# Nanobody mutations against an archaeal ubiquitin-like domain

The target was a ubiquitin-like domain-containing protein from a Nitrososphaeria archaeon.

Target sequence: MGCPWFLVLSTELRVVVVPLVGRPRRIVVETDPRAPVSSLKEAVCRLLNLPVESFRLAFRGRVLSDSASLEEEGVREGESYYLFPGVVGG

Starting nanobody, numbered sequentially: QVQLVQSGGGLVQAGGSLRLSCAASVRDAYILSMGWYRQAPGKQRELVADIYGYHIKLYADSGKGRFTISRDNAKNTVYLQMNRLKPEDTAVYYCHALYYGGGIHHAWGQGTQVTVSS

A model of the two together, with the target as the first chain:
């Protein structure tokens, strides 16, 4: 590799996840924009010891579809996404 | 089972750099994530950085742009490069692993002191 590591241009997506449980915190996540929303949710939930199936990820009040990719859901660099408990239907 | 052995740490002047290392010894387990937490006196242990799987990197906002986590998969070793260190980065740094082995488990390294002097 002839290029210094700090000069490599990246296509990685960086977003902020803000859990709405526990103490306030902001988690910067770097990942592939083609990754599914579920992978982002899973990573944060498992790190925080939260049940993945009981949480939702949202942007400005819109719940993101777990099966869609981040880019399909319009996830954008540097924006904040909120992680919160979902309502389980009967 | 997963055992974590840390190296690195120490005393550094503000603005300096340190690199922490953590090697995992794995038996009958599958590592899900490896990363770093820190605890300053009188504060709760907090996330610094984590690699989940092989390509999802998570960082606490406090180290944004200064800390880089990386992994050598052949050695089951994770590294934390800390640049432009500040006195508020002073803490005991703990390696952490999340792993599967008859359930989801956590492993912690022994901790290493990082002291940043002004």
């Amino acid at each position: 590799m002839g290029c210094p590591w700090f000069l490599v241009l990246s296509t990685e997506l960086r977003v902020v996840v803000v859990p709405l449980v526990g103490r306030p915190r902001r988690i910067v996540v770097e990942t592939d924009p083609r990754a599914p929303v579920s992978s982002l949710k899973e990573a944060v939930c498992r790190l925080l010891n939260l049940p993945v199936e009981s949480f939702r990820l949202a942007f400005r009040g819109r719940v993101l579809s777990d099966s869609a990719s981040l880019e399909e859901e319009g996830v954008r660099e540097g924006e904040s996404y909120y992680l919160f408990p979902g309502v389980v239907g009967g | 089972q997963v055992q974590l052995v840390q190296s690195g740490g120490g005393l550094v002047q503000a603005g300096g750099s340190l690199r922490l290392s953590c090697a995992a010894s794995v038996r009958d387990a599958y590592i899900l994530s490896m990363g770093w937490y820190r605890q300053a006196p009188g504060k709760q242990r907090e996330l610094v950085a984590d690699i989940y799987g092989y390509h999802i990197k998570l960082y606490a906002d406090s180290g944004k742009g200064r800390f880089t986590i990386s992994r050598d998969n052949a050695k089951n070793t994770v590294y934390l490069q800390m640049n432009r260190l500040k006195p508020e980065d002073t803490a005991v740094y703990y390696c952490h692993a999340l792993y599967y082995g008859g359930g989801i488990h956590h492993a912690w390294g022994q901790g290493t002191q990082v002291t940043v002097s002004s």

All structures and binding effects here were computed, not measured.

## Lys57 to Met, Leu58 to Met

Adding these CDR2 mutations was predicted to make binding much weaker. In the starting design, Lys57 made a backbone hydrogen bond with the target's Glu30, while Leu58 rested against its hydrophobic patch of Ile27, Val29, Ala43, Val44 and Leu47. The variant had no reliable pose, so neither mutation could be singled out. The starting design remained the parent.

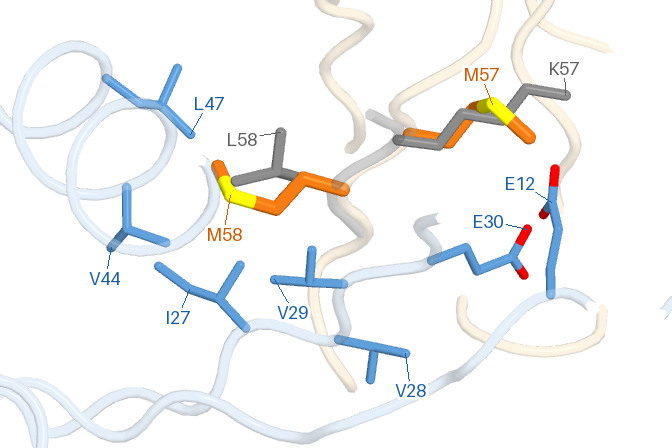
Lys57 to Met and Leu58 to Met, overlaid on the parent's pose near target Val29 and Glu30, with old side chains gray, new ones orange and target residues blue. Each close-up shows one of several predicted models, with close polar atoms joined by dashes; only those that persist from model to model count as bonds in the text.

## Ile104 to Leu, His106 to Ser

Modelled binding improved after these CDR3 mutations. Leu104 only grazed the target's Arg46, as isoleucine had, and Ser106 gave up histidine's faint contact with its Asn49. Such marginal contacts did not explain the gain. This variant became the parent.

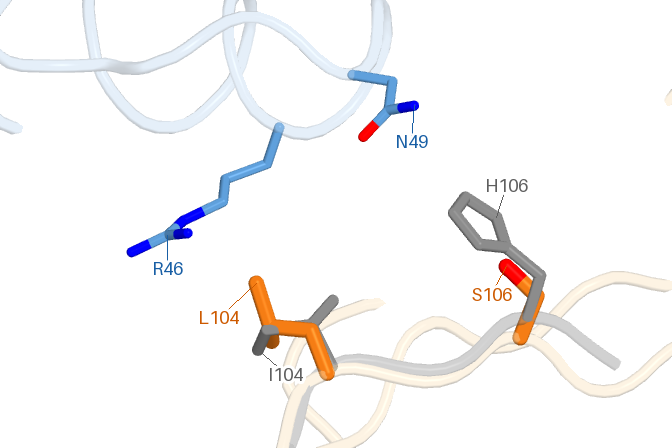
Ile104 to Leu and His106 to Ser, with target Arg46 and Asn49.

## Lys57 to Phe, Leu58 to Val, Leu104 to Val

Predicted affinity fell sharply, and no dependable pose emerged. Valine is shorter than leucine and may have underfilled the hydrophobic patch under binder position 58, though the other two mutations could also have contributed. The parent was kept.

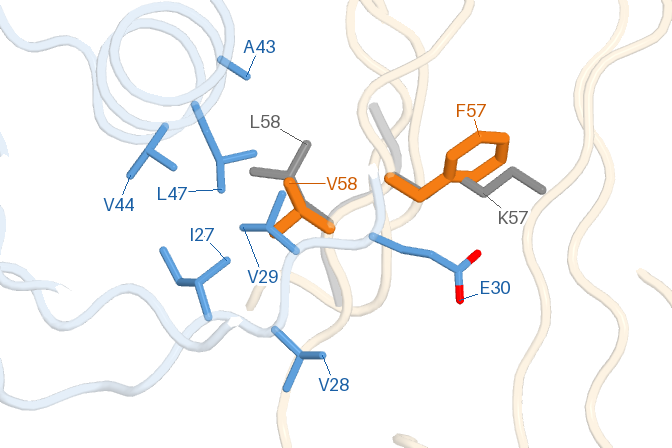
Lys57 to Phe and Leu58 to Val, overlaid on the parent's pose near target Ile27, Val29 and Glu30.

## Asp50 to Val, Leu58 to Met

In this variant, the computed interaction was strengthened. Val50 lay against the target's Leu47 as aspartate had, plausibly sparing the cost of burying a charge. Flexible Met58 kept the contacts with target Ile27, Val29, Ala43 and Val44 and also reached Leu47, which Leu58 missed in this parent. Both mutations were carried forward.

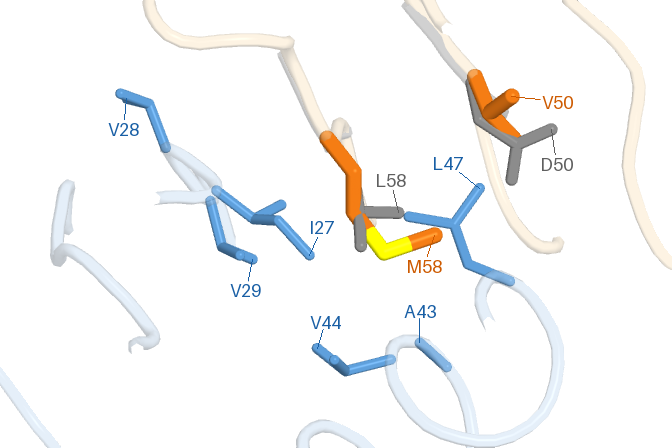
Asp50 to Val and Leu58 to Met, with target Ile27, Val29, Val44 and Leu47.

## Met58 to Leu, Leu104 to Ile

Owing to these two reversions, the modelled complex weakened. Leu58 touched the same five target residues as methionine, Ile104 still skimmed the target's Arg46, and the binder's Gln44 even gained a hydrogen bond to target Arg23. The contacts offered no explanation, and the parent stayed.

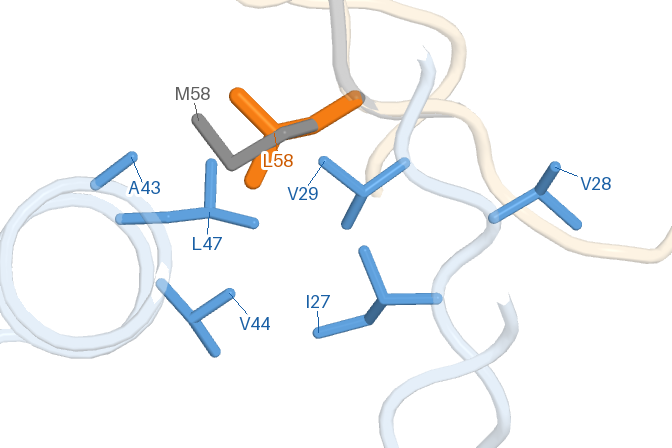
Met58 to Leu, with target Ile27, Val29, Ala43, Val44 and Leu47.

## Tyr52 to Phe, Tyr59 to Thr

With this pair, the prediction was far looser binding. In the parent, Tyr52 lay across the target helix at Glu42, Ala43 and Arg46, hydrogen-bonding to Glu42. Tyr59 paired its backbone with target Val28 and leaned on Glu30. Losing one hydroxyl and the other ring may both have mattered, but the variant could not be placed reliably and was dropped.

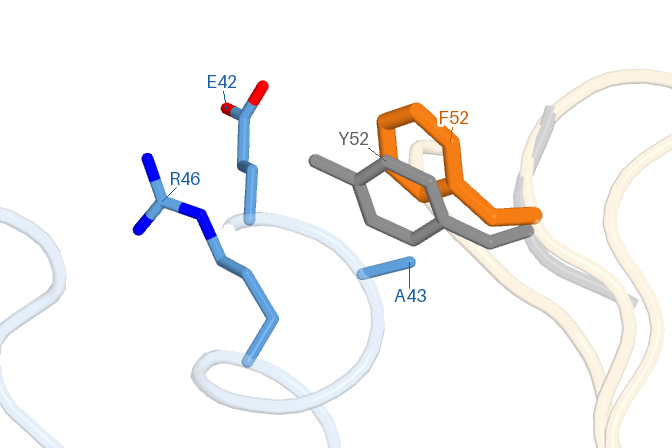
Tyr52 to Phe, overlaid on the parent's pose beside target Glu42, Ala43 and Arg46.

## Tyr52 to Trp, Leu104 to Phe

Introducing these larger side chains was expected to weaken binding. Trp52 covered the same three helix residues but lacked the hydrogen bond to target Glu42. Phe104 made fuller contact with target Arg46, while the binder's Asp61 stopped packing against target Arg26. The added bulk apparently did not offset the losses, and the parent stood.

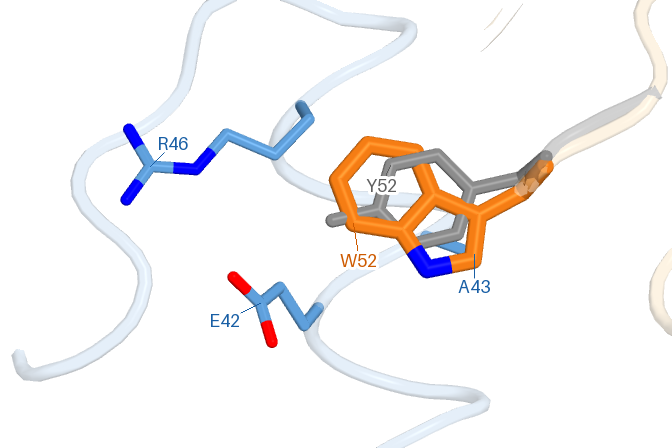
Tyr52 to Trp, with target Glu42, Ala43 and Arg46.

## Val50 to Ile, His55 to Arg

Computed binding was greatly reduced after these mutations, with no trustworthy pose. Isoleucine's extra carbon may have crowded the target's Leu47. Alternatively, arginine may have fitted poorly where His55 had brushed target Glu30 and Thr31. Neither was kept.

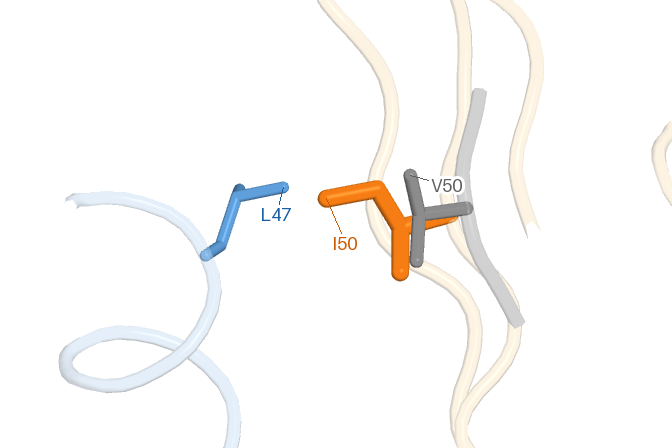
Val50 to Ile, overlaid on the parent's pose beside target Leu47.

## Tyr52 to Trp, Tyr59 to Arg

Predicted affinity for this variant went down. Trp52 again covered the helix without bonding to target Glu42. Arg59 retained the backbone bond to target Val28, packed against that residue and formed a salt bridge with Glu30, but it also approached the target's Arg14. Repulsion there may have offset the new bridge. The parent was retained.

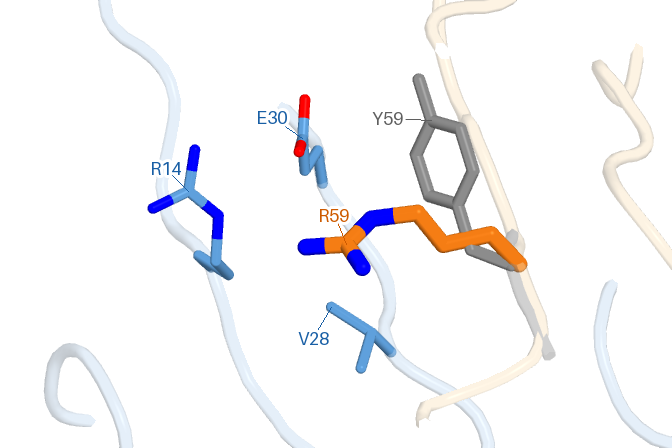
Tyr59 to Arg, with target Arg14, Val28 and Glu30.

## Tyr52 to Phe, Leu104 to Ile

In this variant, the modelled interaction was severely weakened. Phe52 kept the ring contacts but had no hydroxyl to offer target Glu42, and Ile104 remained at the fringe of target Arg46. The hydroxyl was a plausible cause, although Ile104 had also appeared in an earlier setback. The parent was unchanged.

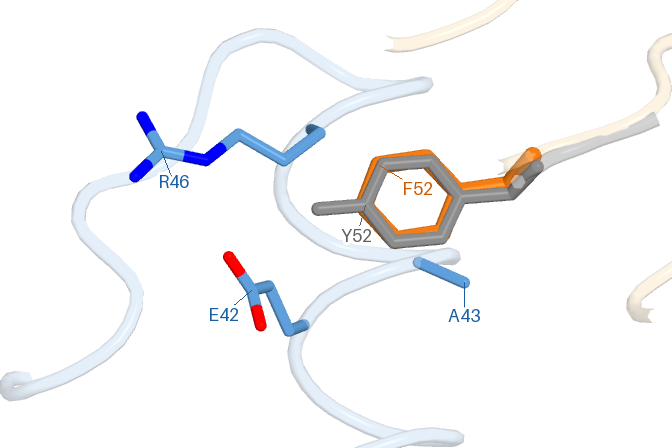
Tyr52 to Phe, with target Glu42, Ala43 and Arg46.

## Met58 to Ile, Tyr59 to Lys

With these mutations, the predicted complex weakened drastically and had no settled pose. Isoleucine, like valine, branches close to the backbone and may have suited the target's hydrophobic patch poorly. Lys59 also removed the ring from target Glu30 and might have been repelled by its Arg14. Both were discarded.

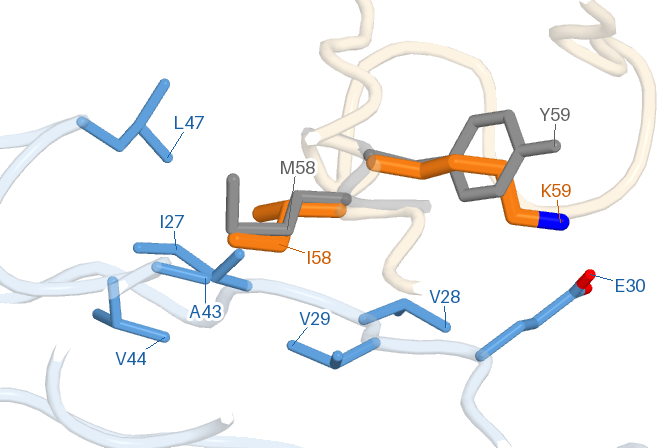
Met58 to Ile and Tyr59 to Lys, overlaid on the parent's pose near target Val28, Val29, Glu30 and Leu47.

## Tyr52 to Arg, Met58 to Val, Leu98 to Tyr

These three mutations gave much looser binding in the model, and no reliable pose. Arg52 would have brought a positive charge near the target's Arg46, Val58 shortened a central hydrophobic side chain, and Tyr98 added bulk where leucine had lightly touched Arg46. Any could have hurt, and the parent stayed.

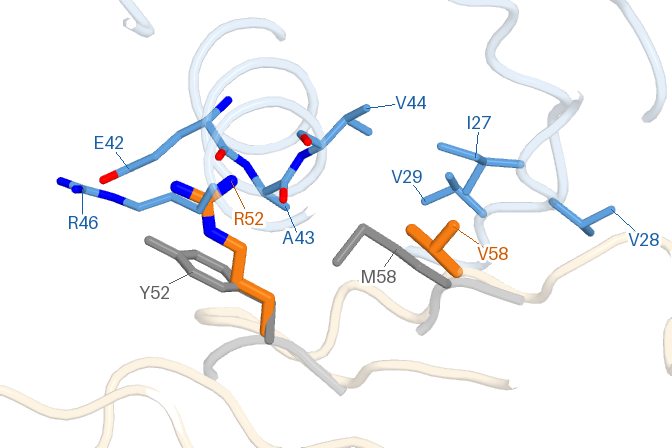
Tyr52 to Arg and Met58 to Val, overlaid on the parent's pose near target Val29, Glu42 and Arg46.

## Tyr52 to Ser, Leu104 to Gln

Adding these polar residues was predicted to make binding far weaker. Ser52 lost target Glu42 and only grazed Ala43 and Arg46, while Gln104 had no lasting target contact. A hydroxyl without the ring's reach seemed a poor substitute for tyrosine. The variant was set aside.

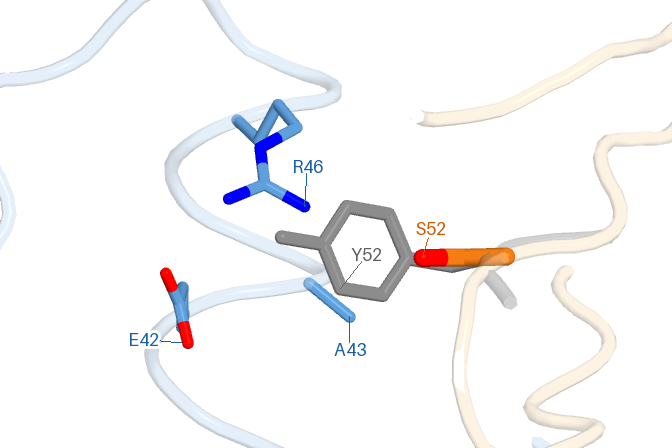
Tyr52 to Ser, with target Glu42, Ala43 and Arg46.

## Tyr52 to Pro, Tyr59 to Leu

Expected binding dropped steeply after these mutations, and the pose was unresolved. The rings that had met the target's helix and its Glu30 were both gone. Proline, which lacks a backbone NH, may also have distorted CDR2. The parent was kept.

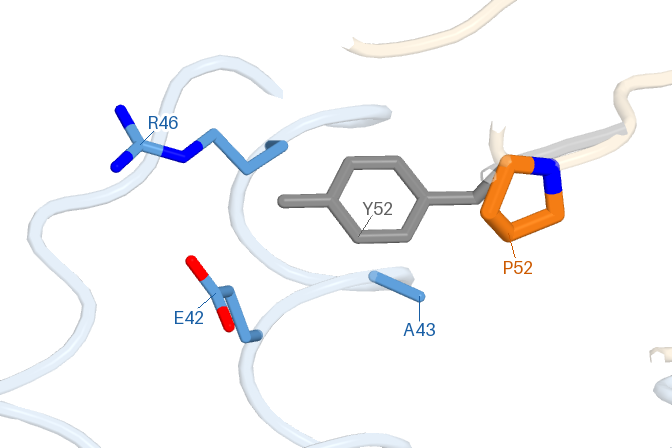
Tyr52 to Pro, overlaid on the parent's pose beside target Glu42, Ala43 and Arg46.

## Val50 to Asp, Met58 to Leu, Gly101 to Ser

Predicted affinity went down a long way. Asp50 put a charge back against the target's Leu47, Leu58 no longer reached that residue, and the binder's Asp61 lost its packing on target Arg26. Binder position 101 made no stable contact either way. This supported the value of Val50 and Met58 as a pair, though an indirect effect of Ser101 remained possible. The parent stood.

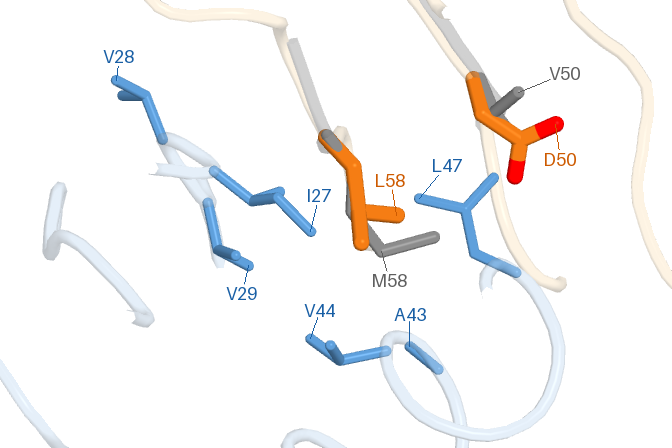
Val50 to Asp and Met58 to Leu, with target Ile27, Val29, Val44 and Leu47.

## Tyr52 to Val, Lys57 to Val, Met58 to Leu

In this variant, the computed interaction was greatly weakened, leaving no credible pose. Val52 was probably too small to cover the target's helix. Val57 could in principle have kept the backbone bond to target Glu30, so its role, like that of Leu58, was unclear. None was carried forward.

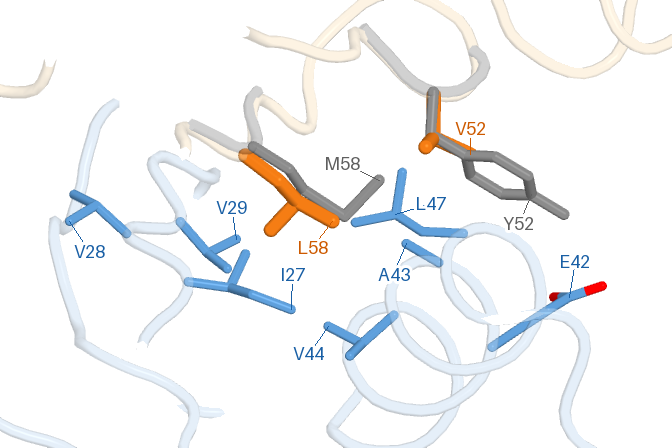
Tyr52 to Val and Met58 to Leu, overlaid on the parent's pose near target Val29, Glu42 and Ala43.

## Tyr52 to Thr, Tyr59 to Phe

Owing to this pair, the modelled complex weakened sharply. Thr52 kept only a faint contact with target Ala43. Phe59 preserved tyrosine's contacts with target Val28 and Glu30, and the binder's Gln44 gained a hydrogen bond to target Arg23. The loss of helix coverage was therefore the likelier cause. The parent remained.

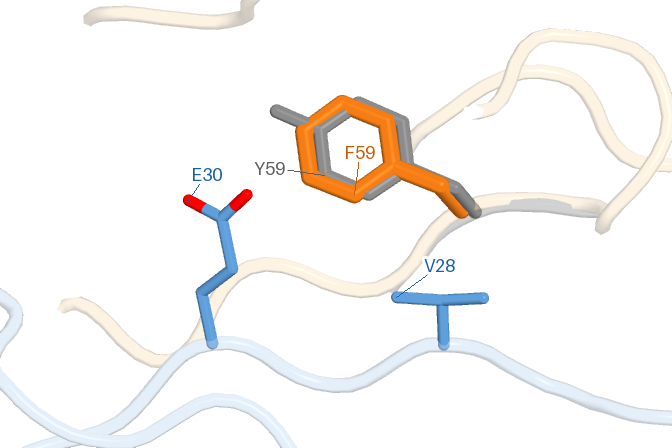
Tyr59 to Phe, with target Val28 and Glu30.

## Tyr30 to Ser, Tyr54 to Glu, Ser106 to His

With these mutations, one in each CDR, the prediction was tighter binding. None of the positions held a steady target contact before or after, so any benefit was presumably indirect. This variant became the parent. Its Tyr52 still covered the target's helix but no longer hydrogen-bonded to Glu42, suggesting that this bond was not essential.

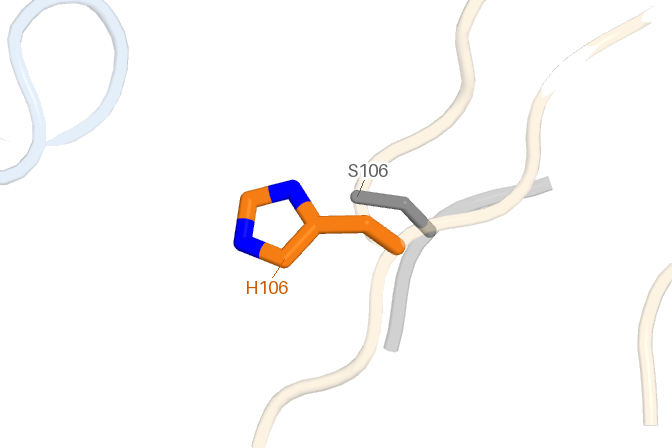
Ser106 to His, with no target residue close enough to be drawn.

## Leu32 to Gly, Tyr52 to Lys

Introducing these mutations was expected to make binding much weaker. Lys52 kept only target Ala43, losing Glu42 and Arg46. Gly32 gave up leucine's slight contact with Arg46, and the binder's Leu98 stopped packing against it too. Uncovering that arginine, perhaps helped by repulsion from lysine, probably drove the decline. The parent was retained.

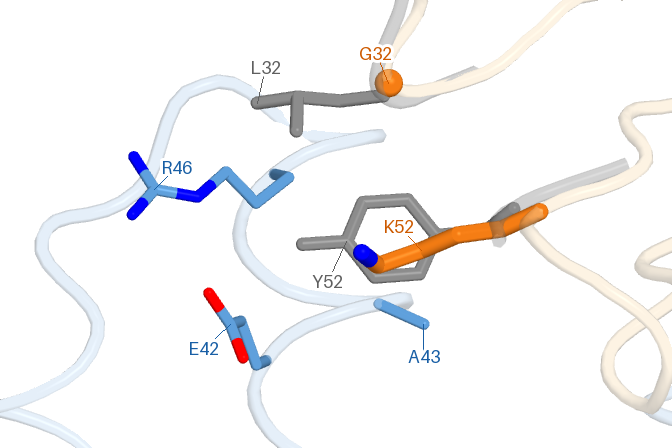
Leu32 to Gly and Tyr52 to Lys, with target Glu42, Ala43 and Arg46.

## The final design and what the target wants

The best design carried Tyr30 to Ser, Asp50 to Val, Tyr54 to Glu, Leu58 to Met and Ile104 to Leu. It had a confidently modelled interface and far better predicted binding than the start.

Final sequence: QVQLVQSGGGLVQAGGSLRLSCAASVRDASILSMGWYRQAPGKQRELVAVIYGEHIKMYADSGKGRFTISRDNAKNTVYLQMNRLKPEDTAVYYCHALYYGGGLHHAWGQGTQVTVSS

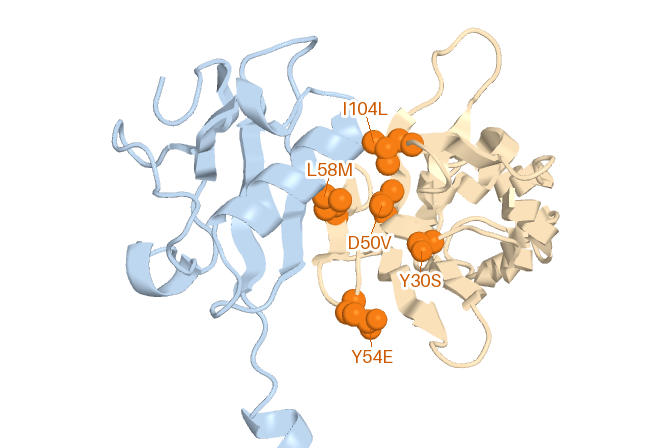
The final complex, with the target pale blue, the binder pale orange and side chains differing from the start as orange spheres.

The predictions favored nonpolar cover for the patch between the target's strand and helix. Met58 spanned target Ile27, Val29, Ala43, Val44 and Leu47, while Val50 and the binder's own Leu47 also met that target leucine. Along the helix, they favored Tyr52 across target Glu42, Ala43 and Arg46, flanked by Ile56 on Ser39 and Ala43, and Leu98 on Arg46.

Along the strand, the favored arrangement paired the backbones of binder Lys57, Tyr59 and Asp61 with target Glu30, Val28 and Arg26, respectively. An aromatic side chain at 59 rested on Glu30, and an acidic one at 61 formed a salt bridge with Arg26.

The predictions argued against replacing Tyr52, since every variant that did so fared worse, with tryptophan the least damaging. They also disfavored aspartate at 50, valine or isoleucine at 58, and positive charge at 59. Because mutations always came in groups, these preferences remained inferences about each position.